User: The target is the sulfur reduction protein DsrE from the TACK group of archaea, possibly a single domain of it.

Target sequence: MATLKVVIKLLLGPYTFEHSEVAVKIAEKALERGAEVILFLYMDGVHCVKKGQKPREFANIEEKIAQLACRGVKVVACMRCATARGYSLEDVVEGSSFEPLHYFAEHVKSADVVITIGK

Starting nanobody, with both chains numbered sequentially: QVKLEESGGGLVQAGRSLRLSCAASEHLLRLLSMGWFRQAPGKERESVAVILIRSGVTSYADSVKGRFTISRDNAKKTLYLQMNSLKPEDTAVYYCAARNPGSTKFGSWGQGTQVTVSS

Folding the sequences together gives this model.
Amino acid sequence: MATLKVVIKLLLGPYTFEHSEVAVKIAEKALERGAEVILFLYMDGVHCVKKGQKPREFANIEEKIAQLACRGVKVVACMRCATARGYSLEDVVEGSSFEPLHYFAEHVKSADVVITIGK
Amino acid sequence: QVKLEESGGGLVQAGRSLRLSCAASEHLLRLLSMGWFRQAPGKERESVAVILIRSGVTSYADSVKGRFTISRDNAKKTLYLQMNSLKPEDTAVYYCAARNPGSTKFGSWGQGTQVTVSS
Repeated sequence: MATLKVVIKLLLGPYTFEHSEVAVKIAEKALERGAEVILFLYMDGVHCVKKGQKPREFANIEEKIAQLACRGVKVVACMRCATARGYSLEDVVEGSSFEPLHYFAEHVKSADVVITIGK
Repeated sequence: QVKLEESGGGLVQAGRSLRLSCAASEHLLRLLSMGWFRQAPGKERESVAVILIRSGVTSYADSVKGRFTISRDNAKKTLYLQMNSLKPEDTAVYYCAARNPGSTKFGSWGQGTQVTVSS
């Protein structure tokens, strides 16, 4: 059975608008349908995987993404974006990787569905 | 590939408990995540519980939340599933599975252990 491949590109960080919550919900639904899911975090989207988030009045995006990673979502931060913002791998959700932009180009090229959230 | 061997299945009365074990051929810290999946006759295999090895973050199917607990013992190279308040609907073959770092798929699977819950 051919597995549907879904790439979700998230450009905006958590807690200002609902972009990260929308990205998480799409990833959850794709997983329920048996899809291979890659969550690409670009620009300020890299903040979504920063460890230690303690929102008071929002669902915790770090925790949601950790659960997605647990369930098999490939969580990928743009390497240039993450390092520019001072992150190393120890600063982010377990299972996250930092990859160059070419990595995303390869996955976009082979994806069945590409969804960009933000901008 | 890590080899996985399940044990602890059997026939059990509804309302009782059962603990499944999964012995791994490698140290668990070499893996990103492990999980328990189940397949009832005539149904598709479904995720039951998954754990990220290093952080201990877990995810559960809605049908088992509050009743089942996934855990691991890195020293014993063993994954566990504690199944409490068992229901006839939990009757299935239970599979242990593992996912390597960087993968979107659970690529290593045990042969399964039968759990049968009688009324």

Model: All structures and effects on binding here are computed estimates, untested by experiment.

User: In the first round, does the nanobody substitution R99L sacrifice predicted binding strength?

Model: No, predicted strength improves. In CDR3, R99 hydrogen-bonds to the backbone of target A69, whereas L99 rests against target G72. Binder S33 gains packing and a hydrogen bond with target C70, and binder L52 reaches target A66. The shorter, uncharged side chain may let the nanobody settle closer to this helix. R99L enters the parent sequence, the best design so far.

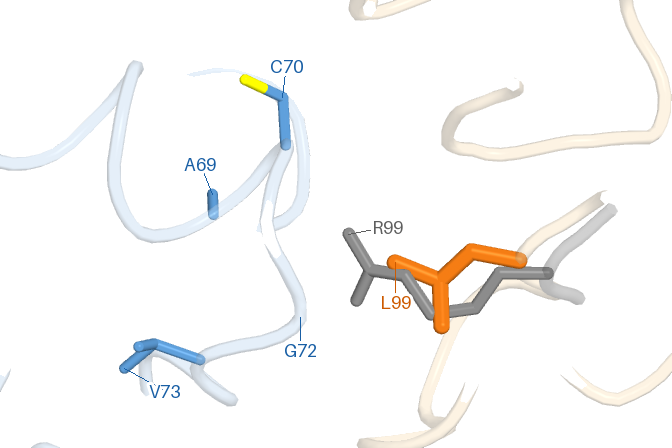
R99L beside target A69, C70 and G72, with the old side chain gray, the new one orange and target residues blue. Here and below, any dashes link polar atoms that lie close in one sampled model; the text follows the consensus of the predictions, so the two can differ.

User: Does V57L/T58V/T104L tend to improve or spoil modeled binding?

Model: It tends to spoil it badly. In CDR2, L57 still meets target A66 and V58 only grazes target Q67. In CDR3, L104 adds contact with target I38 but gives up threonine's hydrogen bond to target E36. Binder L52 also leaves target A66, and binder S59 leaves target R71. No single substitution can be blamed.

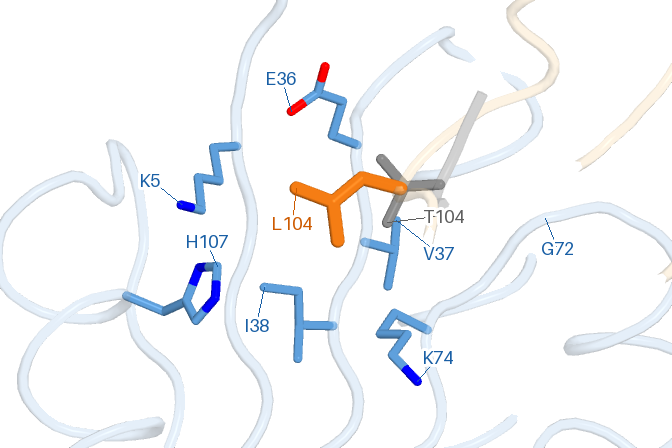
T104L near target E36, I38 and K74.

User: Does the F106Y variant lose predicted affinity?

Model: Yes, predicted affinity is lost. F106 in CDR3 lies against target R71. Tyrosine trades that for a hydrogen bond to the backbone of target C70, while binder S33 stops packing against C70. In this setting, the bond apparently does not repay the lost packing.

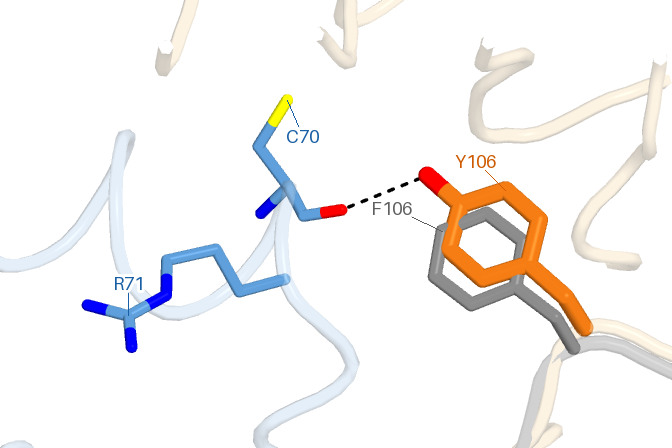
F106Y beside target C70 and R71.

User: Would S33P/G102A/K105I be expected to bind better or worse than the parent sequence?

Model: Much worse, with no reliable binding pose predicted. In the parent, S33 of CDR1 hydrogen-bonds to the backbone of target C70, K105 hydrogen-bonds to target T3, and G102 skims target K74. Neither proline nor isoleucine can donate such a bond, though their effects cannot be separated.

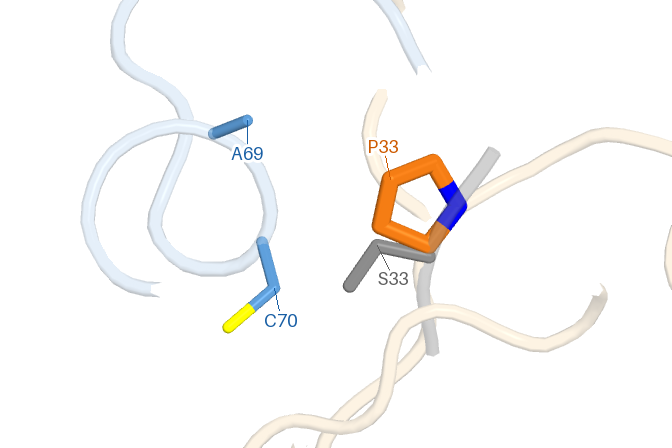
S33P near target A69 and C70, with the variant overlaid on the parent's pose.

User: Might the L52H variant be expected to bind more poorly?

Model: Yes, far poorer binding is expected. L52 in CDR2 spans target A66, C70 and E94, while histidine keeps only C70. Binder L32 also loses target E94 and G95, and binder S33 loses its packing on C70. With these neighbors, the polar ring seems unable to bridge the helix and the E94 loop.

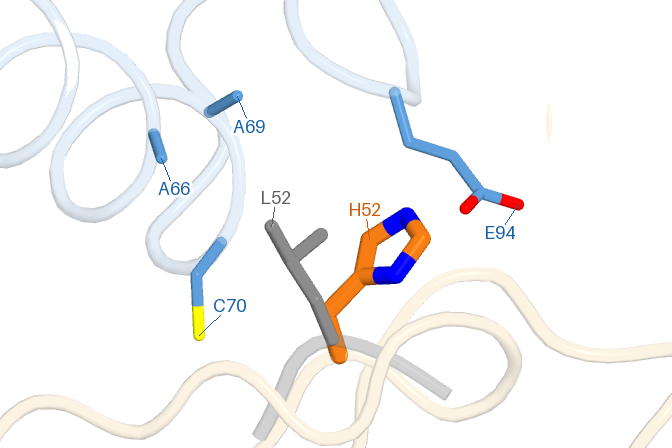
L52H among target A66, A69, C70 and E94.

User: Does L52Q/R54K/F106E sacrifice predicted binding strength?

Model: Yes, severely, and the model finds no dependable pose. The substitutions alter L52 at the center of the site, R54 against target E94, and F106 against target R71. Lysine keeps the positive charge and glutamate could in principle pair with R71, but plausible charge matches do not save this combination.

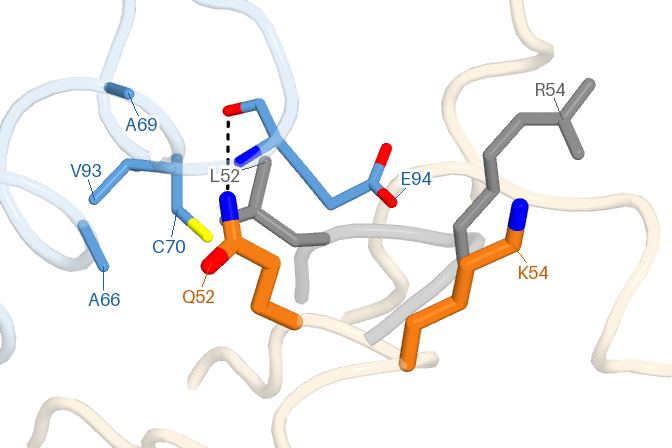
L52Q/R54K near target A66, C70 and E94.

User: Does L52W/G102Q/F106W tend to help or harm modeled binding?

Model: It harms it greatly, leaving no trustworthy pose. All of these side chains grow: position 52 between target C70 and E94, position 102 near target K74, and position 106 by target R71. Crowding is a reasonable guess, but there are no contacts to confirm it.

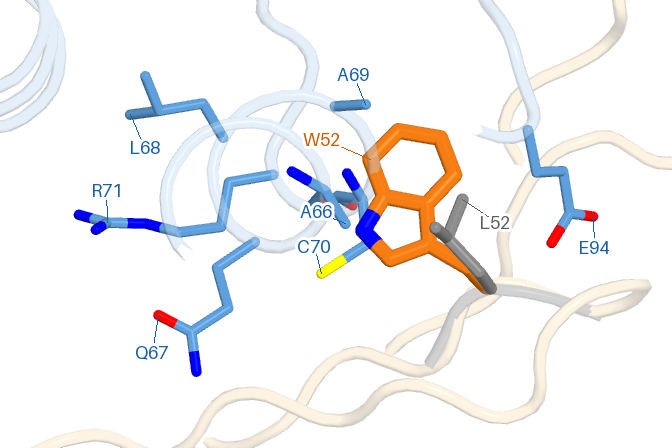
L52W near target A66, C70 and E94, with the variant superimposed on the parent's pose.

User: Does the T104Y variant lose predicted affinity?

Model: Yes, a great deal of predicted affinity is lost. T104 touches target E36 and K74 and hydrogen-bonds to E36. Tyrosine keeps K74 but leaves E36, reaching target V73 and hydrogen-bonding to the backbone of target G95. Together with the leucine tried earlier, this suggests that a small side chain suits the spot.

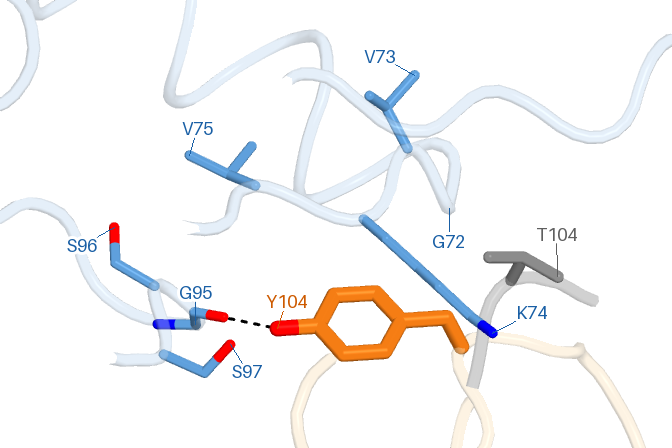
T104Y beside target V73, K74 and G95.

User: Would F106W alone be expected to bind better or worse than the parent sequence?

Model: Worse, by prediction. Tryptophan keeps phenylalanine's packing against target R71 and adds a hydrogen bond to that residue's backbone. These contacts do not explain the decline.

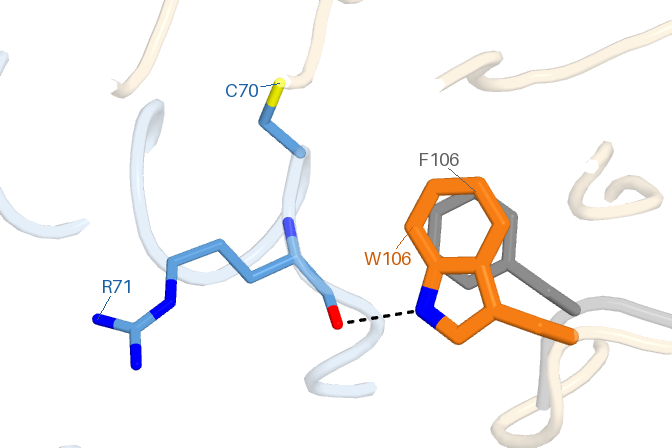
F106W next to target C70 and R71.

User: Might the S59D variant be expected to bind more poorly?

Model: No, it should bind better. S59 in CDR2 merely touches target R71. Aspartate forms a salt bridge with it and also contacts target Q67. A short acidic side chain facing a positive charge on the helix is the likely reason. S59D joins R99L in the parent sequence.

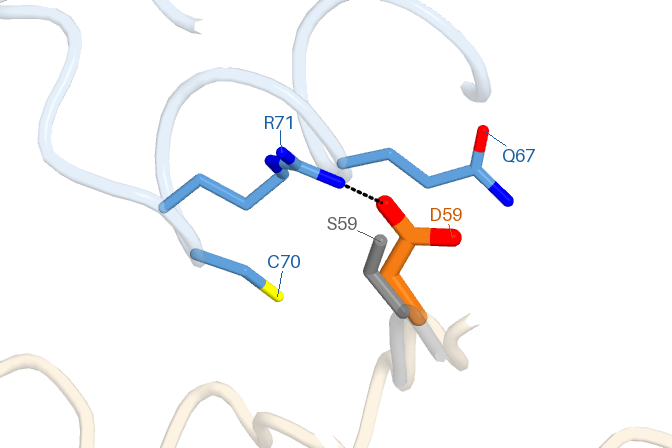
S59D beside target Q67, C70 and R71.

User: With D59 in place, does L52H sacrifice predicted binding strength?

Model: Yes, predicted strength falls sharply again. Leucine now covers target A66, A69, C70 and E94, of which histidine retains C70 and E94. Binder L32 and S33 lose the same packing as before. A new hydrogen bond from binder K105 to the backbone of target G34 apparently cannot compensate.

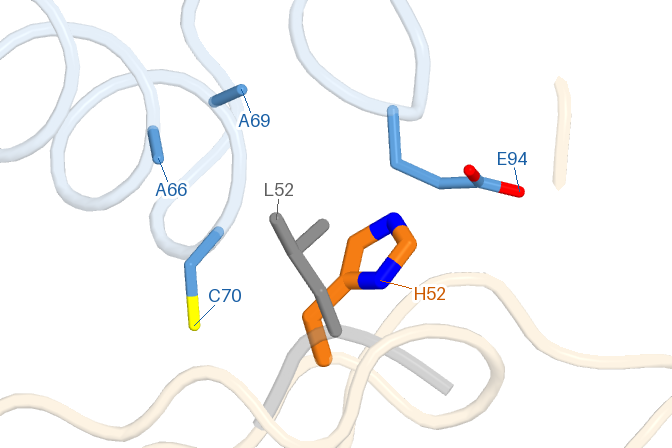
L52H in the D59 background, among target A66, A69, C70 and E94.

User: Does R54Y/G102T/F106W tend to improve or spoil modeled binding?

Model: It spoils it heavily, and no convincing pose emerges. In the parent, R54 lies against target E94, with a backbone hydrogen bond to it, and G102 makes a backbone hydrogen bond to target K74. Losing arginine's charge or glycine's flexibility could matter, and F106W was already unfavorable alone.

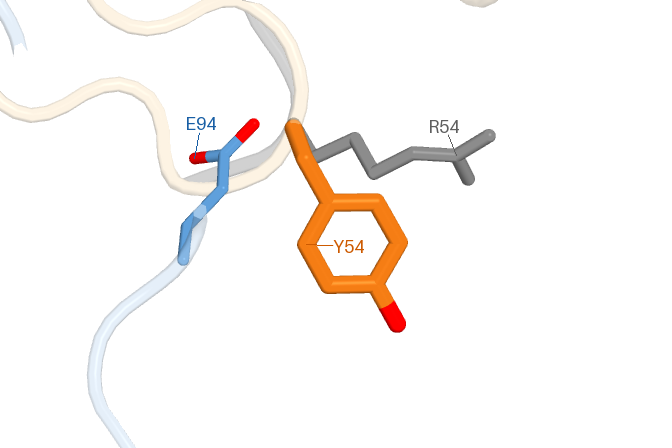
R54Y near target E94, with the variant overlaid on the parent's pose.

User: Does the I53V/L99W/S103R variant lose predicted affinity?

Model: Yes, the predicted loss is large, and the pose becomes uncertain. I53 hardly touches target E94, while L99 packs against target G72 and S103 brushes it. Tryptophan and arginine may be too bulky so close to the target's backbone, but neither is tested alone.

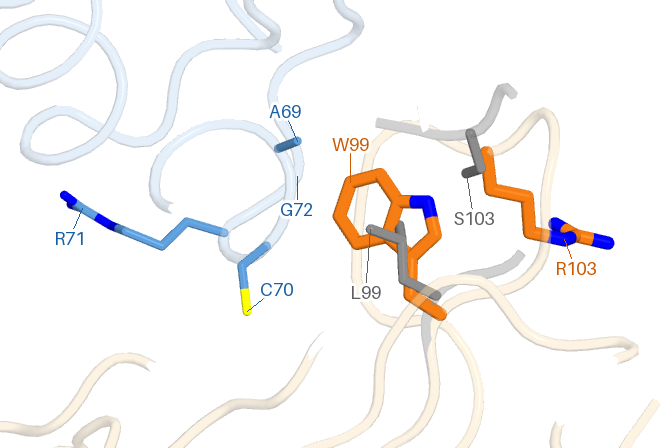
L99W/S103R near target C70, R71 and G72.

User: Would R30S/L52H/F106Y be expected to bind better or worse than the parent sequence?

Model: Better, by prediction, although L52H and F106Y each did worse alone. H52 now spans target A66, C70 and E94 and hydrogen-bonds to the E94 backbone. Y106 leaves target R71 to pack against C70 and hydrogen-bond to its backbone. Position 30 in CDR1 has no steady target contact before or after.

The surrounding contacts shift too. Binder V57 gains target E63 and Q67, and binder T58 makes a backbone hydrogen bond to Q67. Binder S33 loses its hydrogen bond to C70, and binder R54 and S55 lose their backbone bonds to E94. A slightly different seating may be what accommodates histidine, but this round cannot divide the credit. All three substitutions enter the parent sequence.

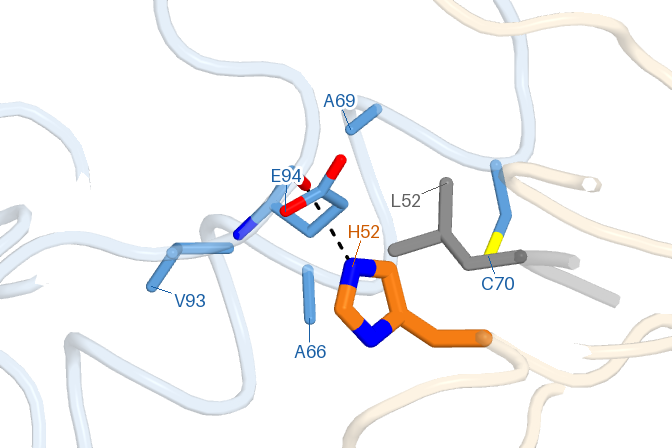
L52H, as part of R30S/L52H/F106Y, among target A66, C70 and E94.

User: Might the R54F variant be expected to bind more poorly?

Model: Yes, far poorer binding is expected, with no reliable pose. R54 lies against target E94, and phenylalanine puts an uncharged ring beside that acidic residue. Arginine's charge or flexible reach may matter, although no salt bridge is modeled there.

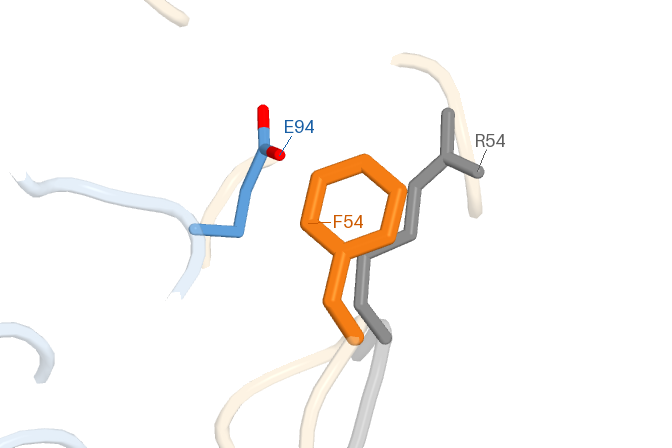
R54F near target E94, with the variant superimposed on the parent's pose.

User: Does V50L sacrifice predicted binding strength?

Model: No, predicted strength is about the same. V50 in CDR2 touches target C70. Leucine keeps that contact and reaches target R71, but binder D59 loses its packing against R71, so the changes may cancel. The parent sequence keeps valine.

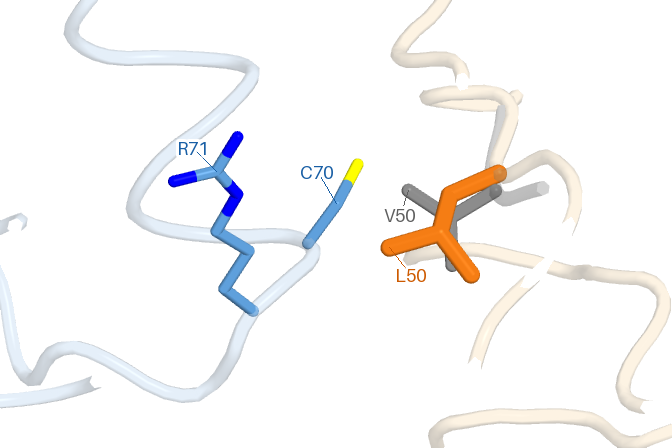
V50L beside target C70 and R71.

User: Does the reversion H52L tend to improve or spoil modeled binding?

Model: It tends to spoil it badly. Leucine still touches target A66, C70 and E94, but its side chain cannot hydrogen-bond to the E94 backbone. Binder R54 and S55 regain hydrogen bonds to E94, yet binder S33 loses its packing on C70 and binder V57 loses target E63 and Q67. This isolates histidine as important alongside S30 and Y106, although it was unfavorable without them.

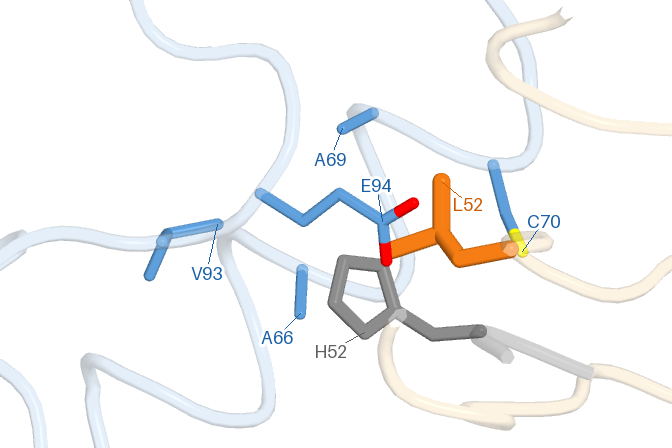
H52L among target A66, C70 and E94.

User: Which design comes out best overall?

Model: The one carrying R30S/L52H/D59 in place of the original residues at those positions, together with L99 and Y106; in full, R30S/L52H/S59D/R99L/F106Y. It is predicted to bind far better than the starting nanobody, with a confidently modeled interface.

Its sequence: QVKLEESGGGLVQAGRSLRLSCAASEHLLSLLSMGWFRQAPGKERESVAVIHIRSGVTDYADSVKGRFTISRDNAKKTLYLQMNSLKPEDTAVYYCAALNPGSTKYGSWGQGTQVTVSS

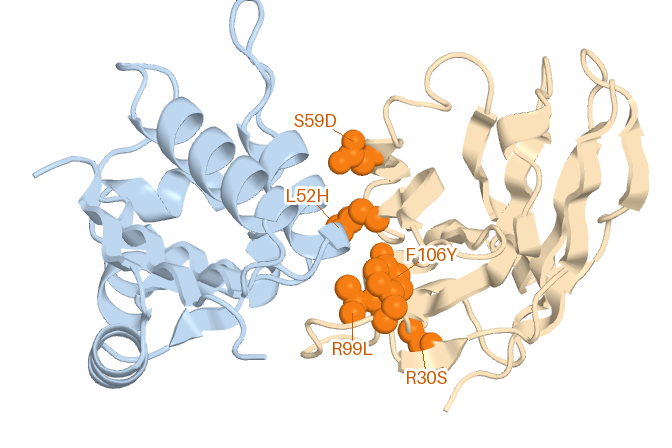
The final complex, with the target pale blue, the binder pale orange and side chains that differ from the start as orange spheres.

User: What does this target want from a binder?

Model: The predictions favor close coverage of the target's helix from E63 to R71 and the nearby loop at E94 and G95. Target C70 is the hub, surrounded by binder S33, V50, H52, L99 and Y106. Leucine is favored over arginine at binder position 99, and either valine or leucine serves at 50. Aspartate at 59 pairs with target R71, while binder V57 and T58 hold the helix around Q67.

At the loop, the predictions favor keeping binder L32 and R54 against E94. Position 52 links loop and helix, and its preference depends on context: leucine with R30 and F106, but histidine, bonded to the E94 backbone, with S30 and Y106. Small T104 suits the area by target G72 and K74.

The predictions argue against phenylalanine at 54, tyrosine at 104 and tryptophan at 106, each unfavorable alone. Proline at 33, tryptophan at 52 or 99 and replacements for G102 are suspect, but appear only in combinations. An added hydrogen bond does not by itself make a better design, and the favored changes tend to preserve or extend packing along the helix.